User: The target is malonate decarboxylase acyl carrier protein from Bradyrhizobium diazoefficiens.

Target sequence: MEDLSFRHPVRARADGARRSAIVGIVASGNLEVLVERVLPDAECAIDIKTAAVGFGEVWRAVIGDFVERYSPGGLKFSINDGGARPDTVSLRLAQAVRSIAENGQ

Starting antibody Fv, with heavy (HC) and light (LC) chains each numbered sequentially: VH: QVQLVQSGAEVKKPGASVKVSCKGSGYNFTELYIHWVRQAPGQRLEWIGEIDPYDGETKYNQKFKGRVTLTVDISASTAYMELSSLRSEDTAVYYCARNLGPFLKTLGIWGQGTLVTVSS VL: DVVMTQSPLSLPVTPGEPASISCRSSQSLLDERDLERLNWYLQKPGQSPQLLIYGISNRLSGVPDRFSGSGSGTDFTLKISRVEAEDVGVYYCMQNAHSPYTFGQGTKVEIK

Here is the predicted structure of the unmutated complex.
């Protein structure tokens, strides 16, 4: 297991009224993402526990691209990764943003 | 592949105790909680409690508090449920189950069940 | 304790037809993170329960897409769009938002 942590400034609060969401499942080639609306609007954080040791620079690149594309202001992402490929990681992060953007009613 | 394998069926008299084992394989045993659930014949499923294998911390359904003890043996990747002062009403199939993940606390992986029969 | 109430308790079906099972909770199933913790299980005859749906609407991998879950608040539904013979068994809703975790009474689905 390897622990990684990323923090990025962003421009504005992510859309939506939901406080939390979970997407995905921890399994081989998959990941579990908890997203929480718990940070100031101008920042986001991504914490990762991964089964695949030694991929820190790949994670940095994937997270950087995600943050640039989605600008997830105010959101903290907590990831439990079972060795997912970069495209699966990007898909799950996009799903997390969409899920927390929904109005929870 | 993730599996939970339970000990075999038990026949007990009222007032005795029973200890059911649950061996986990295919994952890191200390990462995820083990839960215990029972089902009396023709009845709904009933949650007994949970244990964190990392530190042995437990939470019990108050219905069973004082009669149930959950433990783990980390070196054997095995969880145990001990139920004391058995009554005929304790006749049931006892299941162990594991969380899907640290945040998805849903009981996703189940043992095959252990029939405990309490009769005089 | 949160009471989970299912309807109907017995559901005879013809293969190929839809089925719908209702589950009502005695209180909100939002946990401390405001996550809705309602799940559906199938227990086939002589088997352990198997998870179908977690978090109201998320199908577990390997569960056919004819199964769908919906609902909010205290009212939840499991639908089977076209029942197959392998779908017979007892369906349970379950909440894990509040301790102790609790299950519904079960809905027995059988071929008529």
């Amino acid at each position: 297991m390897e622990d990684l942590s990323f923090r990025h400034p962003v421009r504005a609060r992510a859309d939506g009224a939901r406080r939390s969401a979970i997407v995905g499942i921890v399994a081989s080639g998959n990941l579990e993402v908890l997203v929480e609306r718990v940070l100031p609007d101008a920042e986001c954080a991504i914490d990762i526990k991964t089964a695949a040791v030694g991929f820190g620079e790949v994670w940095r690149a994937v997270i950087g691209d995600f943050v640039e594309r989605y600008s997830p202001g105010g959101l903290k992402f907590s990831i439990n990764d079972g060795g997912a490929r970069p495209d699966t990681v990007s898909l799950r992060l996009a799903q997390a943003v969409r899920s927390i953007a929904e109005n929870g009613q | 592949q993730v599996q939970l394998v339970q000990s075999g069926a038990e026949v007990k008299k009222p007032g005795a105790s029973v200890k059911v084992s649950c061996k986990g394989s295919g994952y890191n045993f200390t990462e995820l909680y083990i839960h215990w659930v029972r089902q009396a014949p023709g009845q709904r499923l009933e949650w007994i409690g949970e244990i964190d294998p990392y530190d042995g911390e437990t939470k019990y359904n108050q219905k069973f508090k004082g009669r149930v003890t959950l433990t783990v043996d980390i070196s054997a990747s095995t969880a145990y449920m001990e139920l004391s002062s058995l009554r005929s009403e304790d006749t049931a199939v006892y299941y162990c189950a594991r969380n899907l993940g640290p945040f998805l606390k849903t009981l996703g992986i189940w043992g095959q069940g252990t029939l405990v029969t309490v009769s005089s | 304790d949160v009471v989970m109430t299912q309807s109907p308790l017995s559901l005879p079906v013809t293969p190929g037809e839809p089925a719908s099972i209702s589950c009502r909770s005695s209180q909100s199933l939002l946990d401390e993170r405001d996550l809705e913790r309602l799940n559906w299980y199938l227990q086939k005859p002589g088997q352990s329960p198997q998870l179908l749906i977690y978090g109201i609407s998320n199908r577990l991998s390997g569960v056919p897409d004819r199964f769908s879950g919906s609902g909010s608040g205290t009212d939840f539904t499991l639908k089977i769009s076209r029942v197959e013979a392998e779908d017979v068994g007892v369906y349970y809703c379950m909440q894990n938002a509040h301790s102790p975790y609790t299950f519904g009474q079960g809905t027995k689905v059988e071929i008529k």

Reply: All structures and binding outcomes here are computed rather than measured.

User: State whether HC L100M + HC F103R + HC L104K + LC Y54V is favourable or unfavourable for binding.

Reply: Strongly unfavourable, as predicted, so the start remains the running best. Originally, HC F103 rests against target I22, E32, L34 and S78, HC L104 against I22 and I25, and LC Y54 against I25, while HC L100 grazes I25 and V26. The variant cannot be placed reliably. Positive charges probably suit this largely hydrophobic patch poorly, though no mutation is isolated.

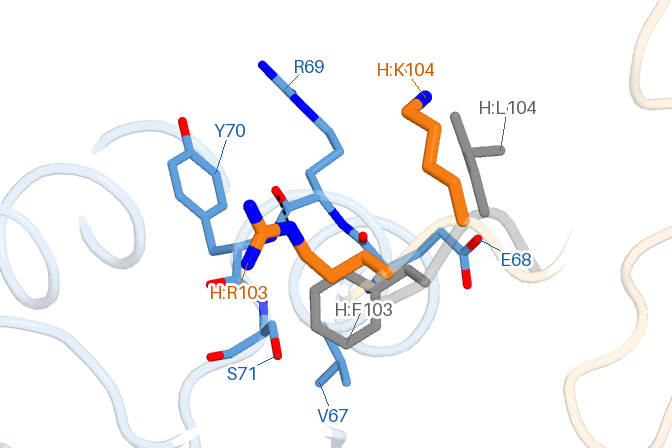
HC F103R + HC L104K near target V67 to S71, with the old binder overlaid on the new pose, old side chains gray, new ones orange and target residues blue. Only one of the repeated predictions is pictured each time, with dashes for its possible hydrogen bonds; the description keeps to bonds found in a majority of the models.

User: What's the binding outcome of HC P102K?

Reply: A predicted improvement, making this the running best. Lysine keeps proline's contact with target N80 and adds a backbone hydrogen bond to target E32, plausibly because it has the amide hydrogen that proline lacks. HC L100 also gains a backbone-to-backbone bond with target V26, although HC L104 leaves target I25.

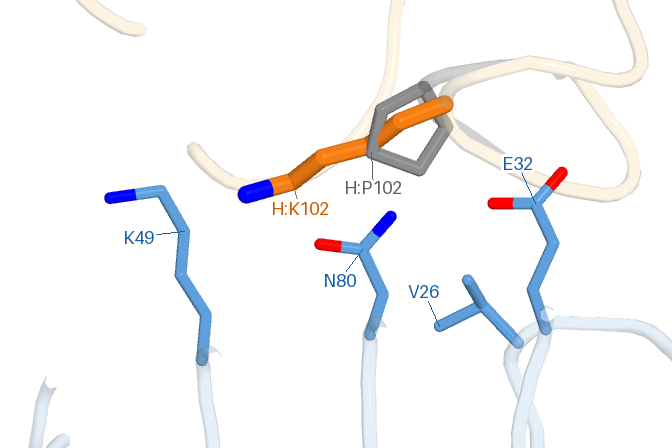
HC P102K with target V26, E32, K49 and N80.

User: Statement: LC L30I would impair recognition of the target. True?

Reply: Not true; predicted recognition stays steady, and the mutation is not kept. Neither side chain has a lasting target contact. Elsewhere, HC L104 regains target I25, while LC R33 leaves target L34 and LC D34 loses a salt bridge to target R19.

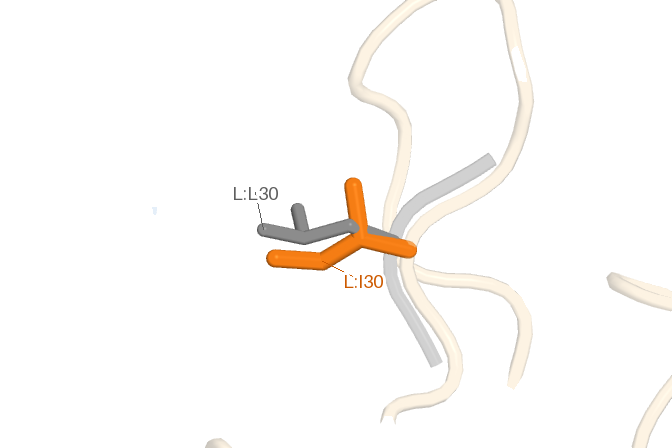
LC L30I, with no target residue close enough to draw.

User: True or false: LC E32Q would outperform the running best.

Reply: False; the prediction is that it probably underperforms, so glutamate stays. The backbone hydrogen bond to target R19 disappears, which may outweigh a new contact between HC E31 and target V26.

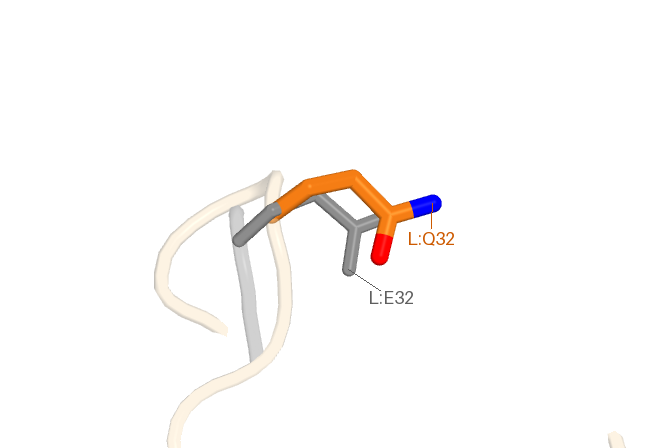
LC E32Q, with no target residue in range.

User: Is LC E32K favourable or unfavourable?

Reply: Neither; it looks neutral in the prediction and is set aside. Lysine only brushes target R19, and HC E31 again meets target V26. The backbone bond is lost here too, so that loss alone cannot explain glutamine's result.

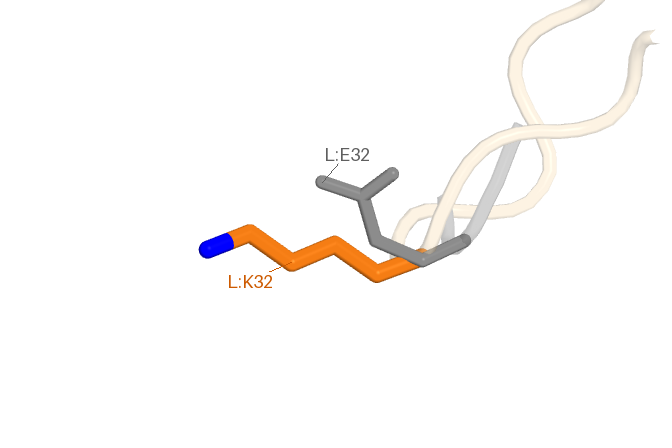
LC E32K, with no target residue near enough to show.

User: What's the outcome of HC K102S + HC F103L + HC L104S + LC D34Y?

Reply: A large predicted reduction, so none is kept. All three HC positions retain their backbone bonds to target E32, and HC S102 adds hydrogen bonds to target E32 and N80. However, HC 103 and 104 both lose target I22, and HC 103 loses target S78. LC Y34 touches target R19 without the salt bridge. The added polar bonds seem unable to replace hydrophobic coverage.

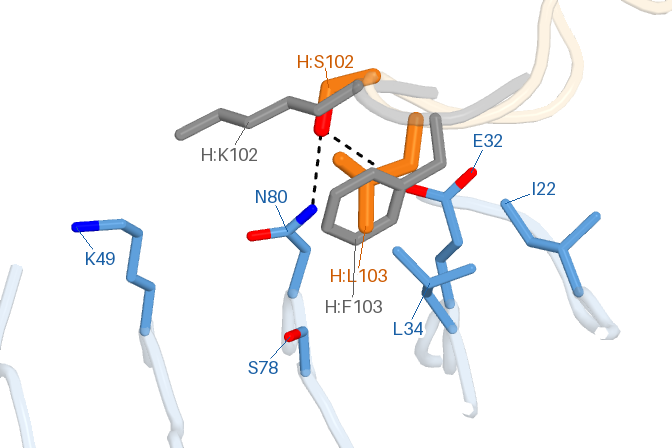
HC F103L + HC K102S with target I22, E32, L34, S78 and N80.

User: HC E31W + HC L32I + HC L104V + LC D34E would impair recognition. True?

Reply: True, predicted recognition is impaired, and the running best stands. HC W31 lies against target M1 and V26, which glutamate only grazes, and HC V104 keeps target I22. But HC I32 loses its contact with target V26, and HC L100 its bond there. LC E34 lacks the salt bridge, and LC L35 leaves target S20. Any of these losses could contribute.

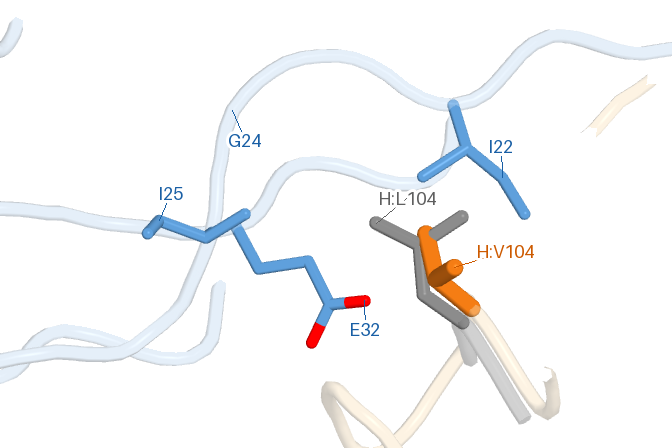
HC L104V with target I22, G24, I25 and E32.

User: True or false: HC K102Q would outperform the running best.

Reply: False, it is expected to underperform, so lysine stays. Glutamine preserves the backbone bond to target E32 and the contact with N80, so an amide hydrogen alone seems insufficient. As with proline, HC L104 touches target I25 while HC L100 lacks its bond to target V26, suggesting that lysine helps position the loop.

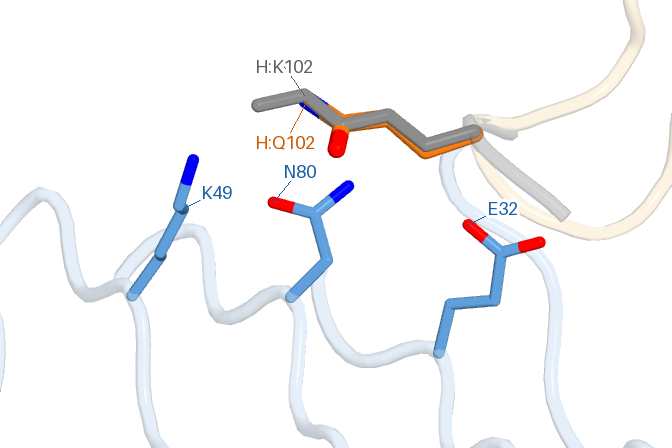
HC K102Q with target E32, K49 and N80.

User: State whether HC E31F + HC F103N + HC L104Y + LC L35F is favourable or unfavourable.

Reply: Strongly unfavourable in the prediction, and it is dropped. HC F31 reaches target M1, V26, K49 and N80, HC Y104 bonds to the backbone of target I22, and LC F35 keeps leucine's partners. Yet HC N103 only hydrogen-bonds to target E32, giving up the ring's packing. Backbone bonds from HC 104 to target E32 and LC R33 to target S20 also vanish. These losses plausibly outweigh the gains.

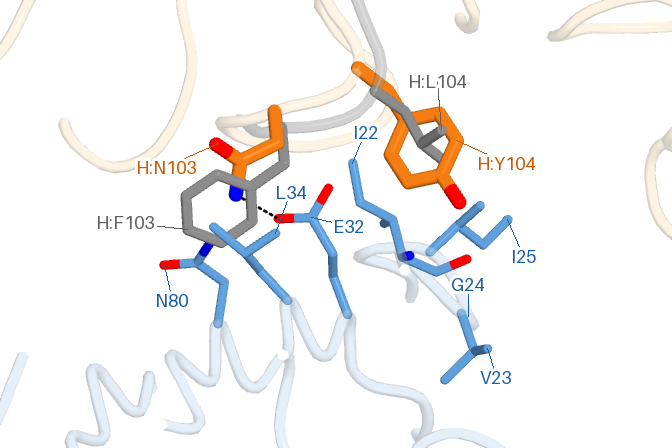
HC F103N + HC L104Y with target I22 to I25, E32 and L34.

User: What's the outcome of LC D34E alone?

Reply: No meaningful shift is predicted, so aspartate stays. The longer glutamate still lies against target R19 but loses the salt bridge, which therefore seems dispensable.

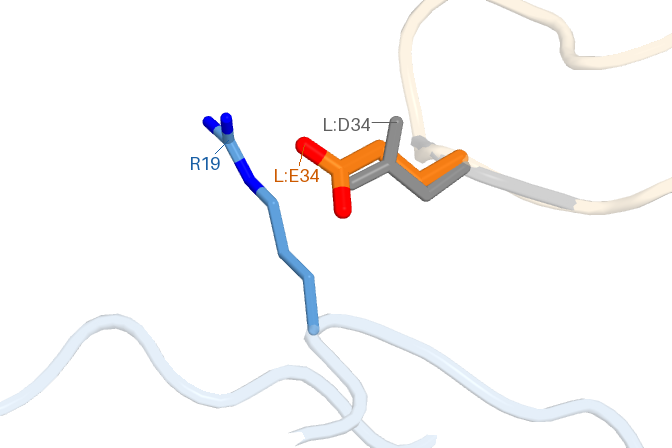
LC D34E with target R19.

User: Statement: LC L35Y would impair recognition. True?

Reply: True, predicted recognition falls sharply, and leucine stays. Leucine fits against target S20, A21 and I22, whereas tyrosine loses S20. LC R33 loses target L34 and its salt bridge to target E36, and HC K102 leaves target N80. The bulkier phenol may shift the interface, and new contacts from LC Y54 and LC N58 apparently cannot compensate.

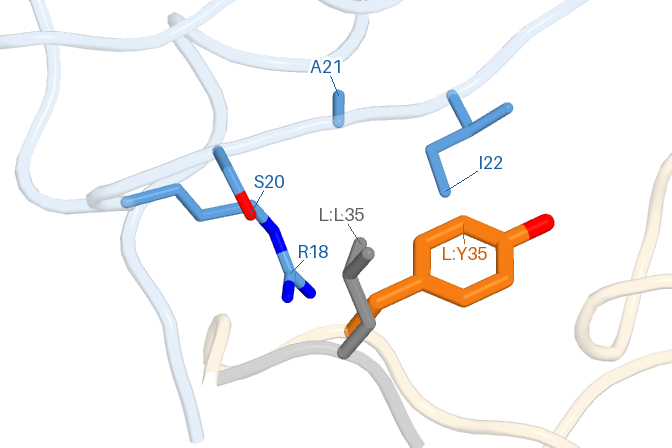
LC L35Y with target R18, S20, A21 and I22.

User: True or false: HC N99V + HC K102P + HC L107P + LC D34E would outperform the running best.

Reply: False, it is predicted to underperform and is discarded. HC 99 and 107 have no stable target contact before or after, and LC E34 keeps the salt bridge here. The backbone bonds from HC 102 to target E32 and HC L100 to target V26 disappear, consistent with undoing HC P102K, though the other mutations may contribute.

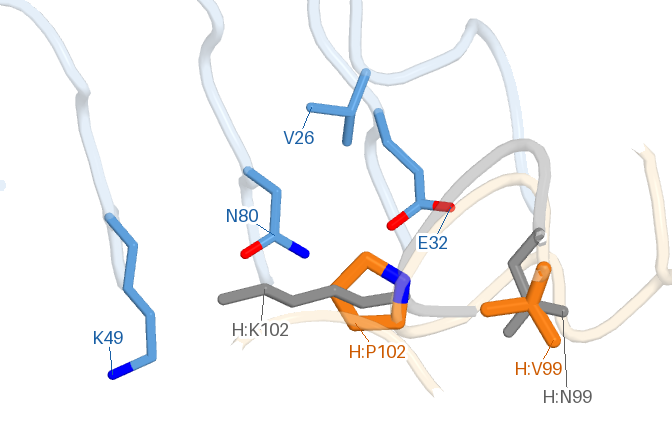
HC K102P + HC N99V with target V26, E32, K49 and N80.

User: Is HC T106V favourable or unfavourable?

Reply: Slightly favourable, as modelled, and it joins the running best. Valine swaps a hydroxyl for a methyl in CDR-H3. Neither residue steadily touches the target, so contacts don't explain the gain.

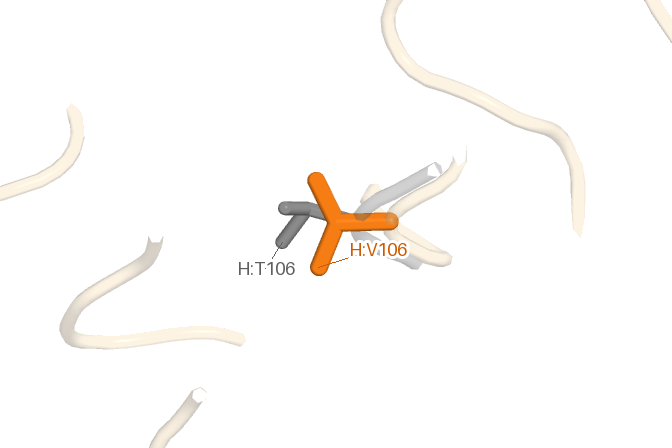
HC T106V, with no target residue in range.

User: What's the outcome of HC D52N + HC N99A + HC F103H + HC V106T?

Reply: A predicted reduction, so this step is not kept. HC H103 retains target E32 and L34 but loses I22 and S78, perhaps because its ring is smaller and more polar. LC Y54 gains target I25. The other mutated positions make no lasting contact, although reverting HC V106 may also cost a little.

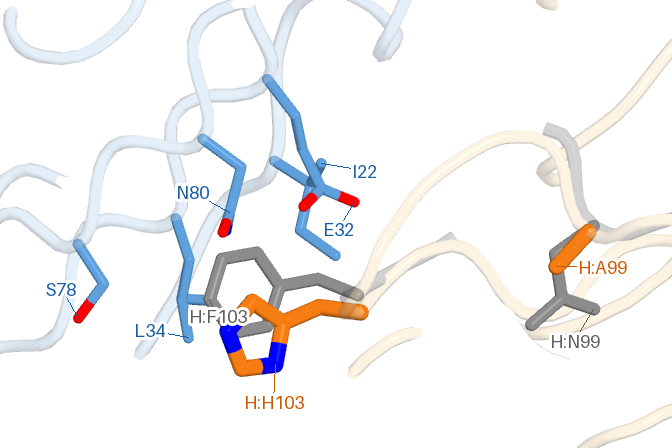
HC F103H + HC N99A with target I22, E32, L34, S78 and N80.

User: LC R33Y would impair recognition. True?

Reply: True, modelled recognition is impaired, and arginine stays. Tyrosine keeps the backbone bond to target S20 and leans on target L34 and E36, but cannot pair with E36's charge, the likely cost. LC D34 also loses its seemingly dispensable salt bridge.

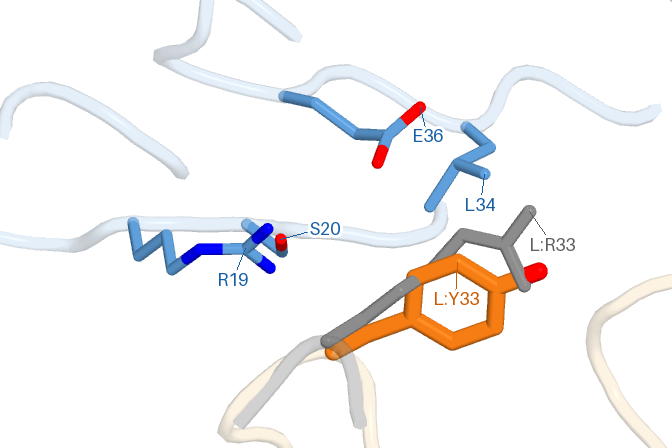
LC R33Y with target R19, S20, L34 and E36.

User: True or false: LC L30I, now alongside HC V106, would outperform the running best.

Reply: False, the two are predicted to tie, and it is not adopted. LC 30 still has no stable target contact. HC K102 leaves target N80 and LC D34 loses its bridge to target R19, at no apparent cost.

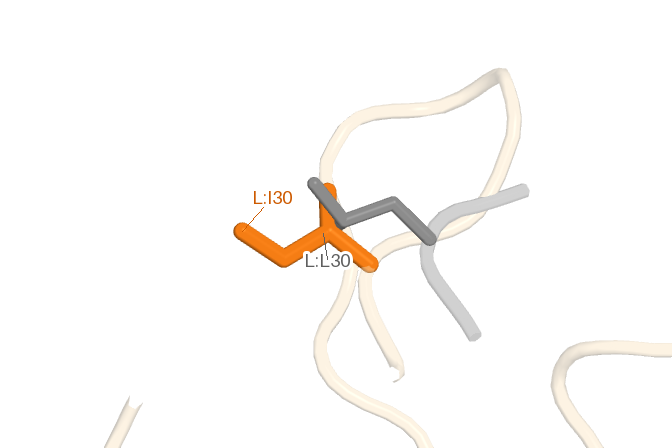
LC L30I, with no target residue close enough to draw.

User: State whether HC E31M + HC Y33N + LC L30I + LC N58T is favourable or unfavourable.

Reply: Slightly favourable in the prediction, making it the running best. Where HC E31 skims target M1 and V26, the flexible, uncharged methionine settles against target M1, A51 and N80, while HC K102 leaves N80. The other mutated positions have no steady contacts. Methionine is a plausible contributor, but this step doesn't isolate it.

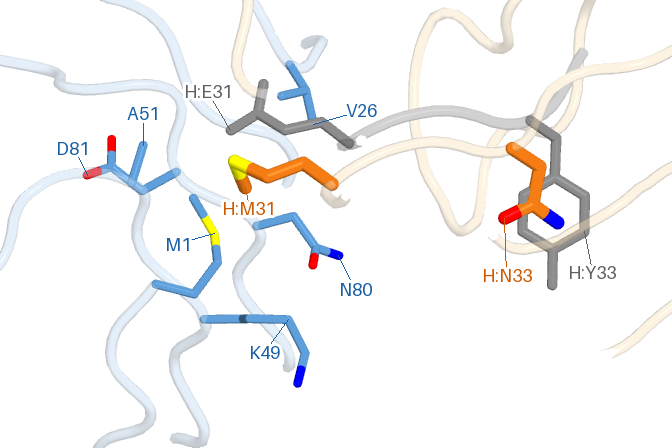
HC E31M + HC Y33N with target M1, V26, A51 and N80.

User: Which design is best overall?

Reply: The one carrying HC E31M + HC Y33N + HC P102K + HC T106V + LC L30I + LC N58T, predicted to bind far better than the start.

Its sequence: VH: QVQLVQSGAEVKKPGASVKVSCKGSGYNFTMLNIHWVRQAPGQRLEWIGEIDPYDGETKYNQKFKGRVTLTVDISASTAYMELSSLRSEDTAVYYCARNLGKFLKVLGIWGQGTLVTVSS VL: DVVMTQSPLSLPVTPGEPASISCRSSQSLIDERDLERLNWYLQKPGQSPQLLIYGISTRLSGVPDRFSGSGSGTDFTLKISRVEAEDVGVYYCMQNAHSPYTFGQGTKVEIK

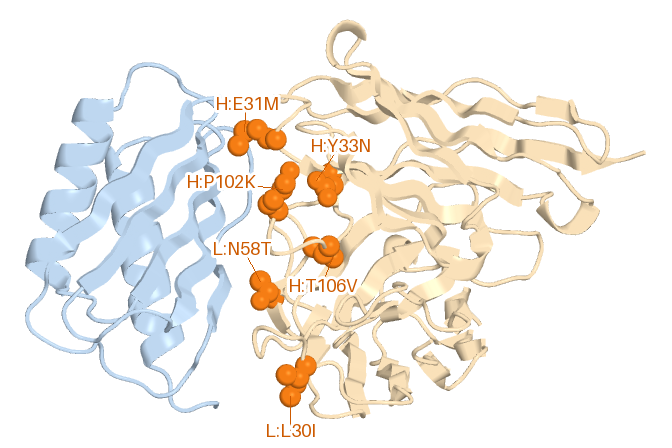
The final complex, with the target pale blue, the binder pale orange and mutated side chains as orange spheres.

User: What does this target want from a binder?

Reply: The predictions favour a CDR-H3 whose backbone bonds to target E32 through HC 102 to 104, and to target V26 through HC L100. Lysine beats proline and glutamine at HC 102. Hydrophobic HC F103 and HC L104 cover the patch around target I22, I25 and L34. Every variant replacing either fares worse, though always alongside other mutations.

In CDR-L1, they favour a positive LC R33 opposite target E36 and an aliphatic LC L35 against target S20 and I22, and disfavour tyrosine at both. The salt bridge to target R19 appears optional. HC V106 helps slightly, and HC M31 may add useful packing. Above all, the predictions argue against trading the central hydrophobic contacts for polar or charged side chains.